# Design review: a minibinder against MGME1

The surface covered by this binder lay mostly on helices of the human mitochondrial exonuclease MGME1 (UniProt Q9BQP7), with some loop residues, and mixed charged, polar and aromatic side chains. None of the binders described here was made or assayed; structures and binding effects alike are predictions.

Target sequence: VPQNWFPIFNPERSDKPNASDPSVPLKIPLQRNVIPSVTRVLQQTMTKQQVFLLERWKQRMILELGEDGFKEYTSNVFLQGKRFHEALESILSPQETLKERDENLLKSGYIESVQHILKDVSGVRALESAVQHETLNYIGLLDCVAEYQGKLCVIDWKTSEKPKPFIQSTFDNPLQVVAYMGAMNHDTNYSFQVQCGLIVVAYKDGSPAHPHFMDAELCSQYWTKWLLRLEEYTEKKKNQ

Starting minibinder, 103 residues: SERIKRLEELAKEILRLVEELEKITDDPYVLYLLDMAELLAEFALDAAKEGDLEEAEELLKWAIEYLEEAVEIVKKLGVSPEIIERLERVLEEAKRTLEELRK

Here is the predicted structure of the unmutated complex.
């Protein structure tokens, strides 16, 4: 039970975007600052066992690929993830998807994997947009806010090919979503709030992605777990 | 014990180096290396406080290895030679301190 509980939803905010909302999705720039990001909090509150498992996985990969092969593999995974998110932003952006589309960017198995999900996504309100929780003092960069099957969601896109050296991302995906949601709902750059989440796990081979929908009740349950991780992070840094 | 205090001092020096490196790059792979080094140094502090000095030393060795890779990549990113020289000096001092502790 967190000592400093704070609500995930803001009762003073509408869950319906304003009629005067811009036709272009919001993209608030991420600012460097001294407060931690969601991903840093989650990474830095990994248990010793999780860190040990990551190191063991790393050593197995090095045994198979060699040290240089592992560095190249890891760099390619980061590049593929980056390209996946760039492609999704391009696909979901109304203003630039047809003019400056790199066909190789769109030929990813990950993009094929999410096609059936994208058919149910509409009303995009934010893409690759910064959020800040000024009271709890954390920041994030959310992937997407849009309607999924009629429900306005914070949507987080995940690739499901190693590295599972980010084991925290398979355990922590719901925490990441609710942390972004809570920050957005209390961020003055946004005039509306979101009460649902969606995690979409895409596959390199193009197999149909798996959606995981999170209603408001489930989001509230994971929000409590996120607050505990943030508390742990904060306490850890006081002792430095 | 003096050994525990020296291990704790080394871990804190590693954490300061991590913080410094985080300010000079946005490279995602370097940031991953720094996160791992930070975690390992923090676990080493815990191990040292519990008296498990062999575990603390091993964790610090791994943290330094992550930092070595991070500094090498930062050199290729075109960071100021003065900053690189300072970073390398701090890293070499950390490595020397760890070697002395293992004796």
């Amino acid at each position: 039970v967190p000592q400093n509980w704070f609500p995930i939803f803001n009762p003073e905010r509408s869950d319906k975007p304003n009629a005067s909302d811009p036709s272009v999705p919001l993209k608030i720039p991420l600012q460097r600052n001294v407060i931690p990001s969601v991903t840093r909090v989650l990474q830095q509150t990994m248990t010793k066992q999780q860190v040990f498992l990551l190191e063991r996985w790393k050593q197995r990969m090095i045994l198979e690929l060699g040290e240089d092969g592992f560095k190249e593999y890891t760099s390619n995974v980061f590049l593929q993830g980056k390209r996946f998110h760039e492609a999704l932003e391009s696909i979901l952006s109304p203003q630039e998807t047809l003019k400056e589309r790199d066909e190789n960017l769109l030929k990813s198995g990950y993009i094929e994997s999410v096609q059936h999900i994208l058919k149910d996504v509409s009303g995009v309100r934010a893409l690759e947009s910064a959020v800040q929780h000024e009271t709890l003092n954390y920041i994030g960069l959310l992937d997407c806010v849009a309607e999924y099957q009629g429900k306005l969601c914070v949507i987080d896109w995940k690739t499901s090919e190693k590295p599972k050296p980010f084991i925290q991302s398979t355990f922590d995906n719901p925490l990441q979503v609710v942390a972004y949601m809570g920050a957005m709902n209390h961020d003055t750059n946004y005039s509306f709030q979101v009460q649902c989440g969606l995690i979409v796990v895409a596959y390199k081979d193009g197999s149909p992605a798996h959606p995981h929908f999170m209603d408001a009740e489930l989001c509230s349950q994971y929000w409590t777990k996120w607050l505990l991780r943030l508390e742990e992070y904060t306490e850890k840094k006081k002792n430095q | 014990s003096e050994r525990i205090k020296r291990l704790e001092e080394l871990a804190k020096e590693i954490l300061r180096l991590v913080e410094e490196l985080e300010k000079i790059t946005d490279d995602p792979y370097v940031l991953y290396l720094l996160d791992m080094a930070e975690l390992l140094a923090e676990f080493a502090l815990d191990a040292a406080k519990e008296g498990d000095l062999e575990e603390a030393e091993e964790l610090l060795k791994w943290a330094i290895e992550y930092l070595e890779e991070a500094v090498e990549i930062v050199k290729k990113l075109g960071v100021s030679p003065e900053i690189i020289e300072r970073l390398e000096r701090v890293l070499e001092e950390a490595k020397r301190t760890l070697e002395e502790l293992r004796k």

Each variant was built on the best design so far, the incumbent, and compared with it. All substitutions were in the binder.

## The basic residues around Arg40, Lys48 and Lys71

With glutamate 22 to arginine, glutamate 50 to arginine and glutamate 69 to isoleucine, the binder was predicted to bind far more tightly than the starting design, which could not be placed reliably on the target. Arg22 made a backbone hydrogen bond to target Arg32, and Ile69, on the third helix, rested against target Lys71. Arg22 and Arg50 also sat near like charges, target Arg40 and Lys48, so direct charge pairing did not explain the gain. No substitution could be credited alone, and this variant became the incumbent.

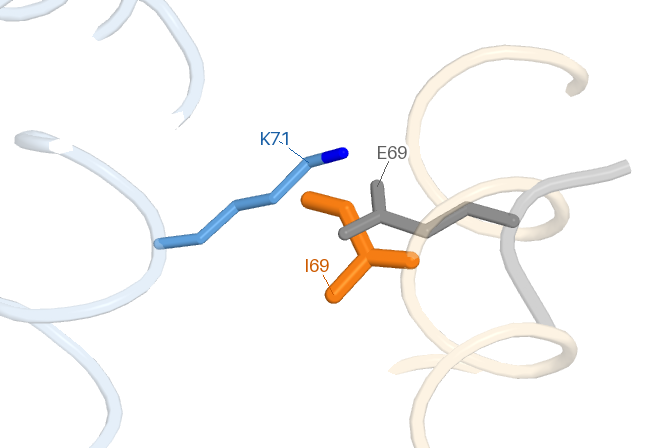
Glutamate 69 to isoleucine beside target Lys71, with the old side chain gray, the new one orange and the target blue. Throughout, dashed lines are the polar contacts of just the one model drawn; the text counts only contacts that most of the models share.

Where isoleucine 69 to glutamate and isoleucine 73 to glutamate were made, predicted affinity was roughly preserved. Glu69 lay against target Lys71 as isoleucine had, without forming a salt bridge, and position 73 had no lasting contact in either form. The incumbent stayed.

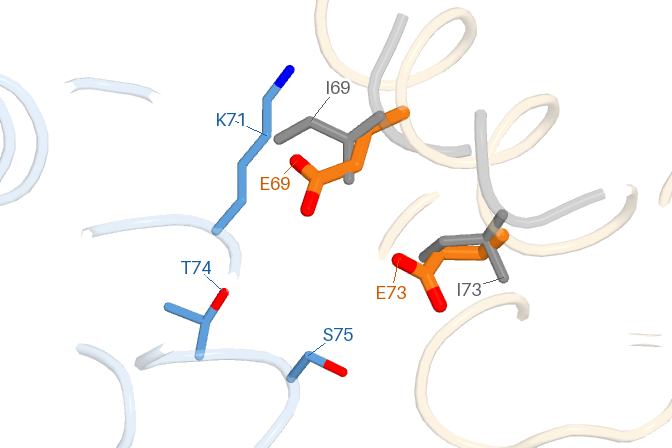
Isoleucines 69 and 73 to glutamate, with target Lys71, Thr74 and Ser75.

## The Phe78 patch and Lys71

After tyrosine 32 to phenylalanine and isoleucine 69 to glutamate, the modelled complex held about as well as before. Without its hydroxyl, residue 32 on the second helix left target Gln43, kept Phe78 and reached Pro165 and Phe166. Glu69 still touched target Lys71. Binder Glu38 and Glu42 lost their salt bridges to target Lys237, perhaps offsetting the new nonpolar contacts. Neither substitution was kept.

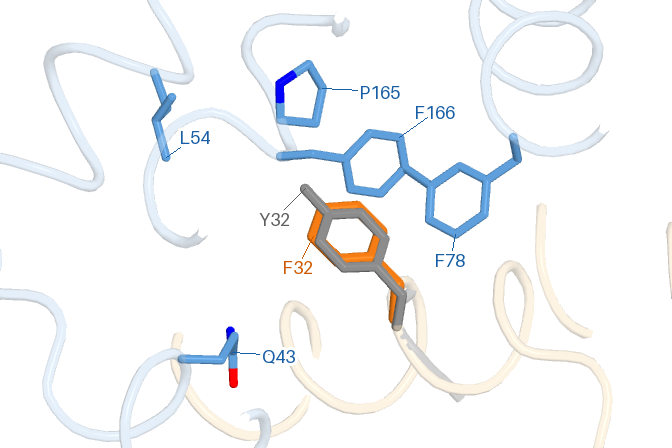
Tyrosine 32 to phenylalanine among target Gln43, Phe78, Pro165 and Phe166.

Introduced alone, isoleucine 69 to tyrosine improved the computed affinity. Its partner remained target Lys71, while binder Asp35 gained contact with target Gln43 and binder Glu65 lost a hydrogen bond to target Gln59. A flat ring may cover the lysine's long hydrocarbon stem better than a branched side chain does. Tyr69 was carried forward.

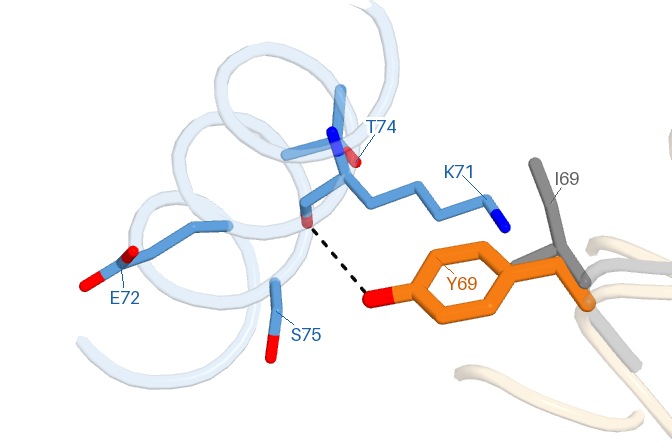
Isoleucine 69 to tyrosine, with target Lys71, Glu72, Thr74 and Ser75.

## Lys48, Phe52 and the Lys71 helix

Alanine 47 to glutamate and tyrosine 69 to glutamate were examined together, and predicted binding was slightly diminished. Glu47 formed a salt bridge with target Lys48 where alanine had had no partner, and Glu69 stayed against target Lys71. The new bridge apparently did not repay the loss of the ring, of binder Asp35's contact with target Gln43 and of binder Glu65's bridge to target Lys58. The variant was dropped.

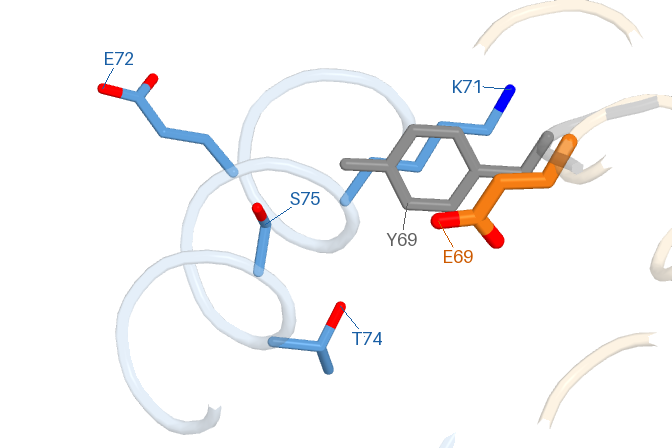
Tyrosine 69 to glutamate, with target Lys71, Glu72, Thr74 and Ser75.

With arginine 50 to glutamate and tryptophan 62 to phenylalanine, the binder was expected to bind less tightly. Glu50 removed a like charge near target Lys48 but found no partner. Phe62 touched target Phe52 and Glu55, as tryptophan had, while binder Asp26 lost its salt bridge to target Arg32. The smaller ring may have covered its site less well, although either substitution could have been responsible. The incumbent stood.

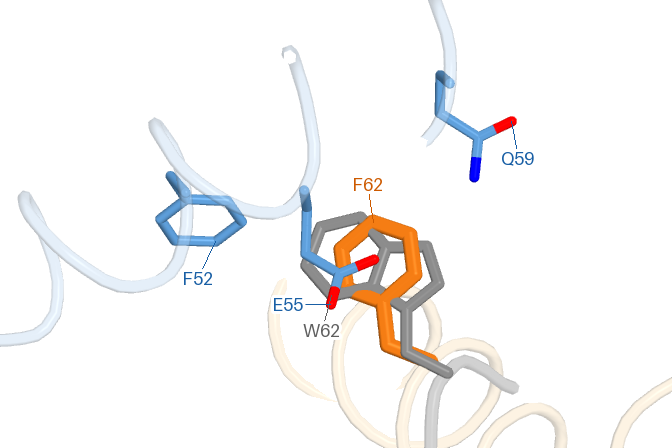
Tryptophan 62 to phenylalanine beside target Phe52, Glu55 and Gln59.

Where tyrosine 69 to glutamate was paired with isoleucine 73 to leucine, computed affinity was about the same. Glu69 kept the contact with target Lys71, and Leu73, like isoleucine, made no persistent contact. Target Phe78 lost binder Tyr32 but gained Pro28. Any advantage of tyrosine over glutamate therefore seemed modest or dependent on its neighbours. Neither substitution was adopted.

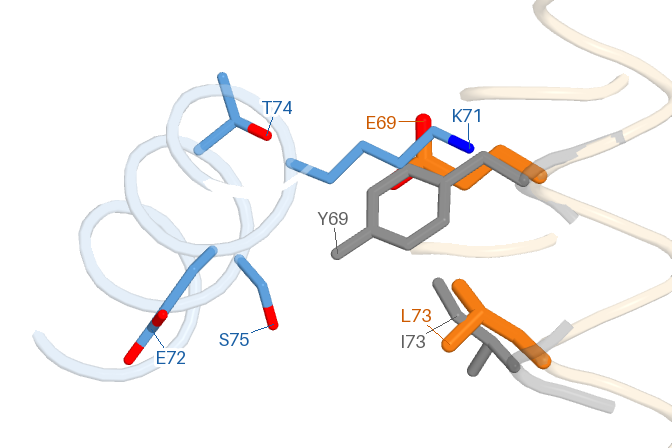
Tyrosine 69 to glutamate and isoleucine 73 to leucine, with target Lys71, Thr74 and Ser75.

Owing to glutamate 58 to glutamine, tyrosine 69 to tryptophan and isoleucine 73 to glutamine, the modelled complex strengthened. Trp69 spanned target Phe70, Lys71 and Thr74, whereas tyrosine had reached only Lys71. Binder Tyr29 also moved its hydrogen bond from target Thr74 to the Lys71 backbone. Positions 58 and 73 had no steady partners before or after, making the broader indole ring the likeliest cause, though it was not tried alone. This variant became the incumbent.

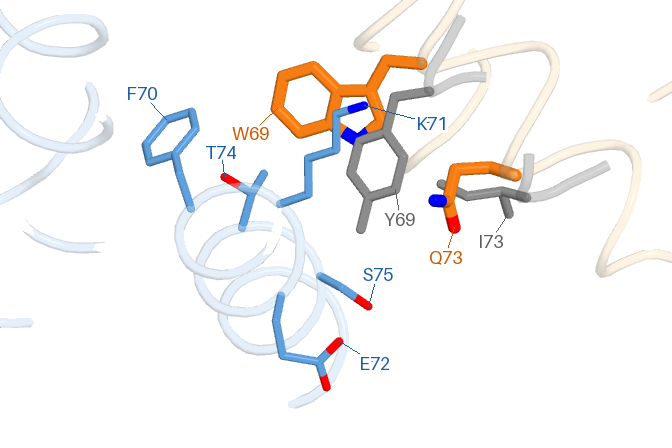
Tyrosine 69 to tryptophan and isoleucine 73 to glutamine, with target Phe70, Lys71 and Thr74.

## The Phe166 loop and Arg40

Introduced together, tyrosine 32 to methionine, isoleucine 83 to glutamate and valine 90 to glutamate left predicted affinity essentially conserved. Flexible Met32 kept target Phe78 and Phe166 and added Pro163, suggesting that this patch did not require a ring at 32. Positions 83 and 90, on the fourth helix, engaged no target residue consistently. The incumbent was retained.

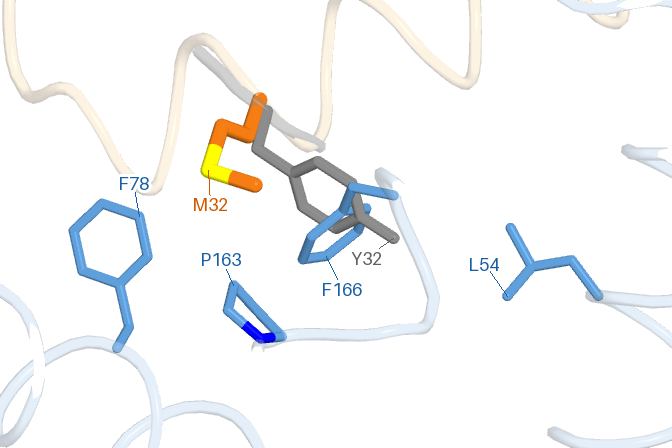
Tyrosine 32 to methionine among target Leu54, Phe78, Pro163 and Phe166.

The next variant combined tyrosine 32 to glutamine, aspartate 35 to glutamate and glutamine 73 to glutamate, and computed binding was largely unaffected. The longer Glu35 kept aspartate's salt bridge to target Arg40 and added packing there and a further hydrogen bond to Gln44. Gln32 held target Phe166 but lost Phe78, and position 73 remained unengaged. Gains and losses may have cancelled, and nothing was carried forward.

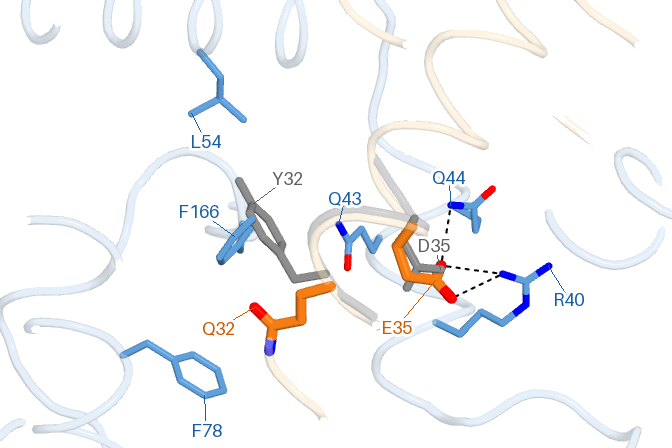
Aspartate 35 to glutamate and tyrosine 32 to glutamine, with target Arg40, Gln44, Phe78 and Phe166.

With tyrosine 32 to glutamine and threonine 97 to lysine, the binder was predicted to bind about as tightly. This time Gln32 kept target Phe78 and exchanged Phe166 for Ile167, suggesting that it had no fixed seat. Position 97 had no regular partner as either residue. The incumbent remained.

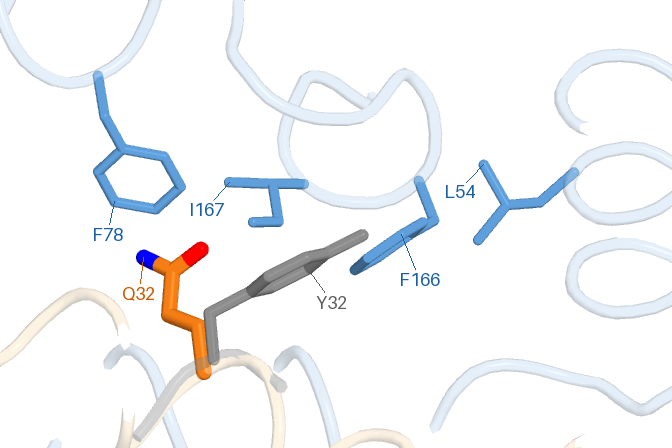
Tyrosine 32 to glutamine, with target Leu54, Phe78, Phe166 and Ile167.

Where tyrosine 32 to glutamine joined isoleucine 83 to glutamate and valine 90 to glutamate, predicted affinity climbed slightly. The contacts did not explain this: Gln32 kept only target Phe166, neither glutamate gained a partner, and binder Tyr29 lost its hydrogen bond to target Lys71. Glutamine had brought no gain in other combinations, nor had these glutamates alongside Met32, so the small benefit may have depended on the combination. All three substitutions entered the incumbent.

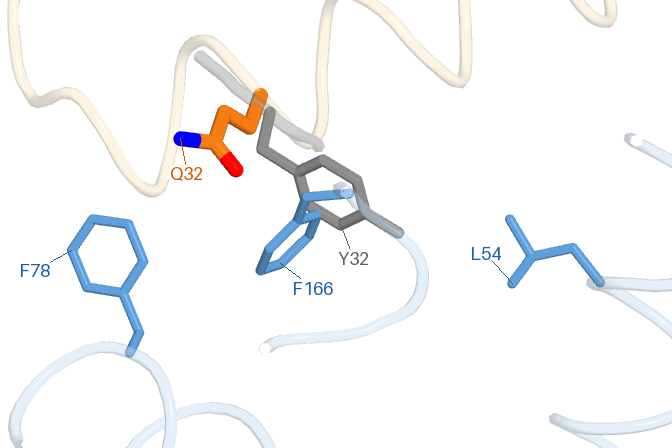
Tyrosine 32 to glutamine, with target Leu54, Phe78 and Phe166.

## The surfaces around Val51, Ser75 and Pro165

Owing to tyrosine 29 to glutamine, phenylalanine 43 to aspartate and tyrosine 66 to glutamine, the predicted complex weakened greatly, and the binder's position became uncertain. Tyr29 had covered target Thr74, Ser75, Phe78 and Phe166. Phe43 had lain against target Thr47, Lys48 and Val51, and Tyr66 had touched target Pro165 and hydrogen-bonded to target Glu55. Smaller polar side chains probably could not replace that packing, although each ring's share was unresolved. The variant was discarded.

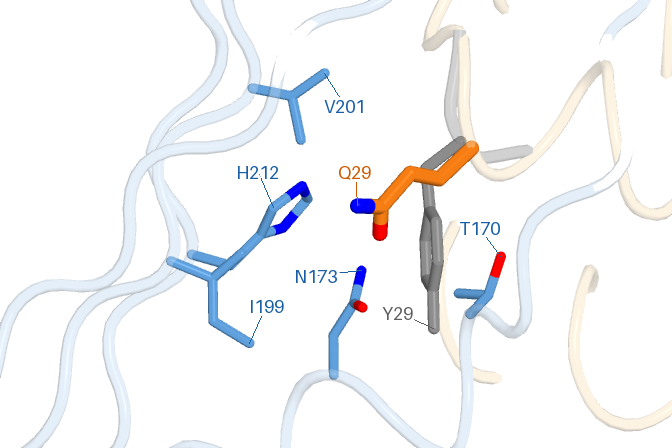
Tyrosine 29 to glutamine, with the old binder overlaid on the new pose near target Thr170, Asn173, Ile199, Val201 and His212.

Introduced into the incumbent, glutamine 73 to leucine and threonine 97 to lysine gave much the same computed affinity. Neither position held a target contact before or after, and new hydrogen bonds from binder Tyr29 to target Ser75 brought no evident benefit. The substitutions were not kept.

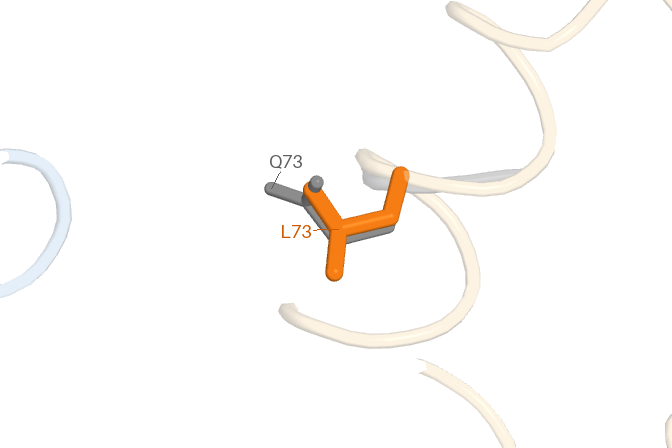
Glutamine 73 to leucine, with no target residue near enough to be drawn.

## The whole interface

The best design was the variant that added Gln32, Glu83 and Glu90 to the earlier Arg22, Arg50, Gln58, Trp69 and Gln73. It had a confidently modelled interface and was predicted to bind far better than the start.

Final sequence: SERIKRLEELAKEILRLVEELRKITDDPYVLQLLDMAELLAEFALDAAKRGDLEEAEQLLKWAIEYLEWAVEQVKKLGVSPEEIERLERELEEAKRTLEELRK

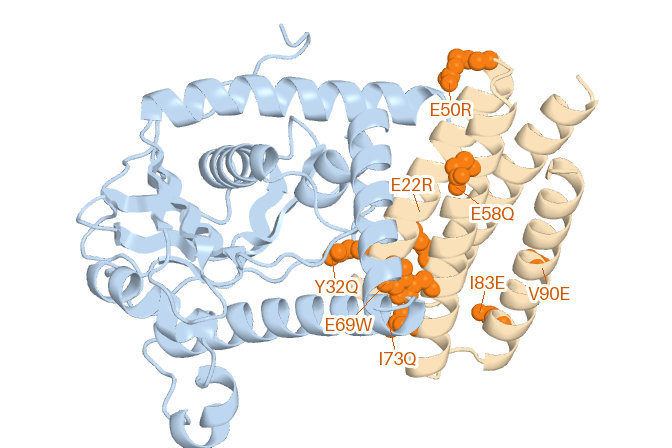
The final complex, with the target pale blue, the binder pale orange and side chains that differ from the start as orange spheres.

The predictions favored large aromatic side chains on the binder's second and third helices: Tyr29 against target Phe78 and Phe166, Phe43 against Val51, Trp62 against Phe52, Tyr66 against Pro165, and Trp69 across Phe70, Lys71 and Thr74. Around these, the best design paired acidic residues with the target's basic ones, though most pairs were never probed. Binder Asp26 met Arg32, Asp35 and Glu38 met Arg40, Glu38 and Glu42 met Lys237, Glu55 met Lys48, and Glu72 met Lys71.

Binder positions 32 and 73 tolerated both polar and nonpolar side chains, and glutamate placed near a target lysine at 47 or 69 brought no predicted gain in the combinations tried. The predictions argued against shrinking Trp62 while returning Arg50 to glutamate, and most strongly against replacing the rings at 29, 43 and 66 together with smaller polar residues.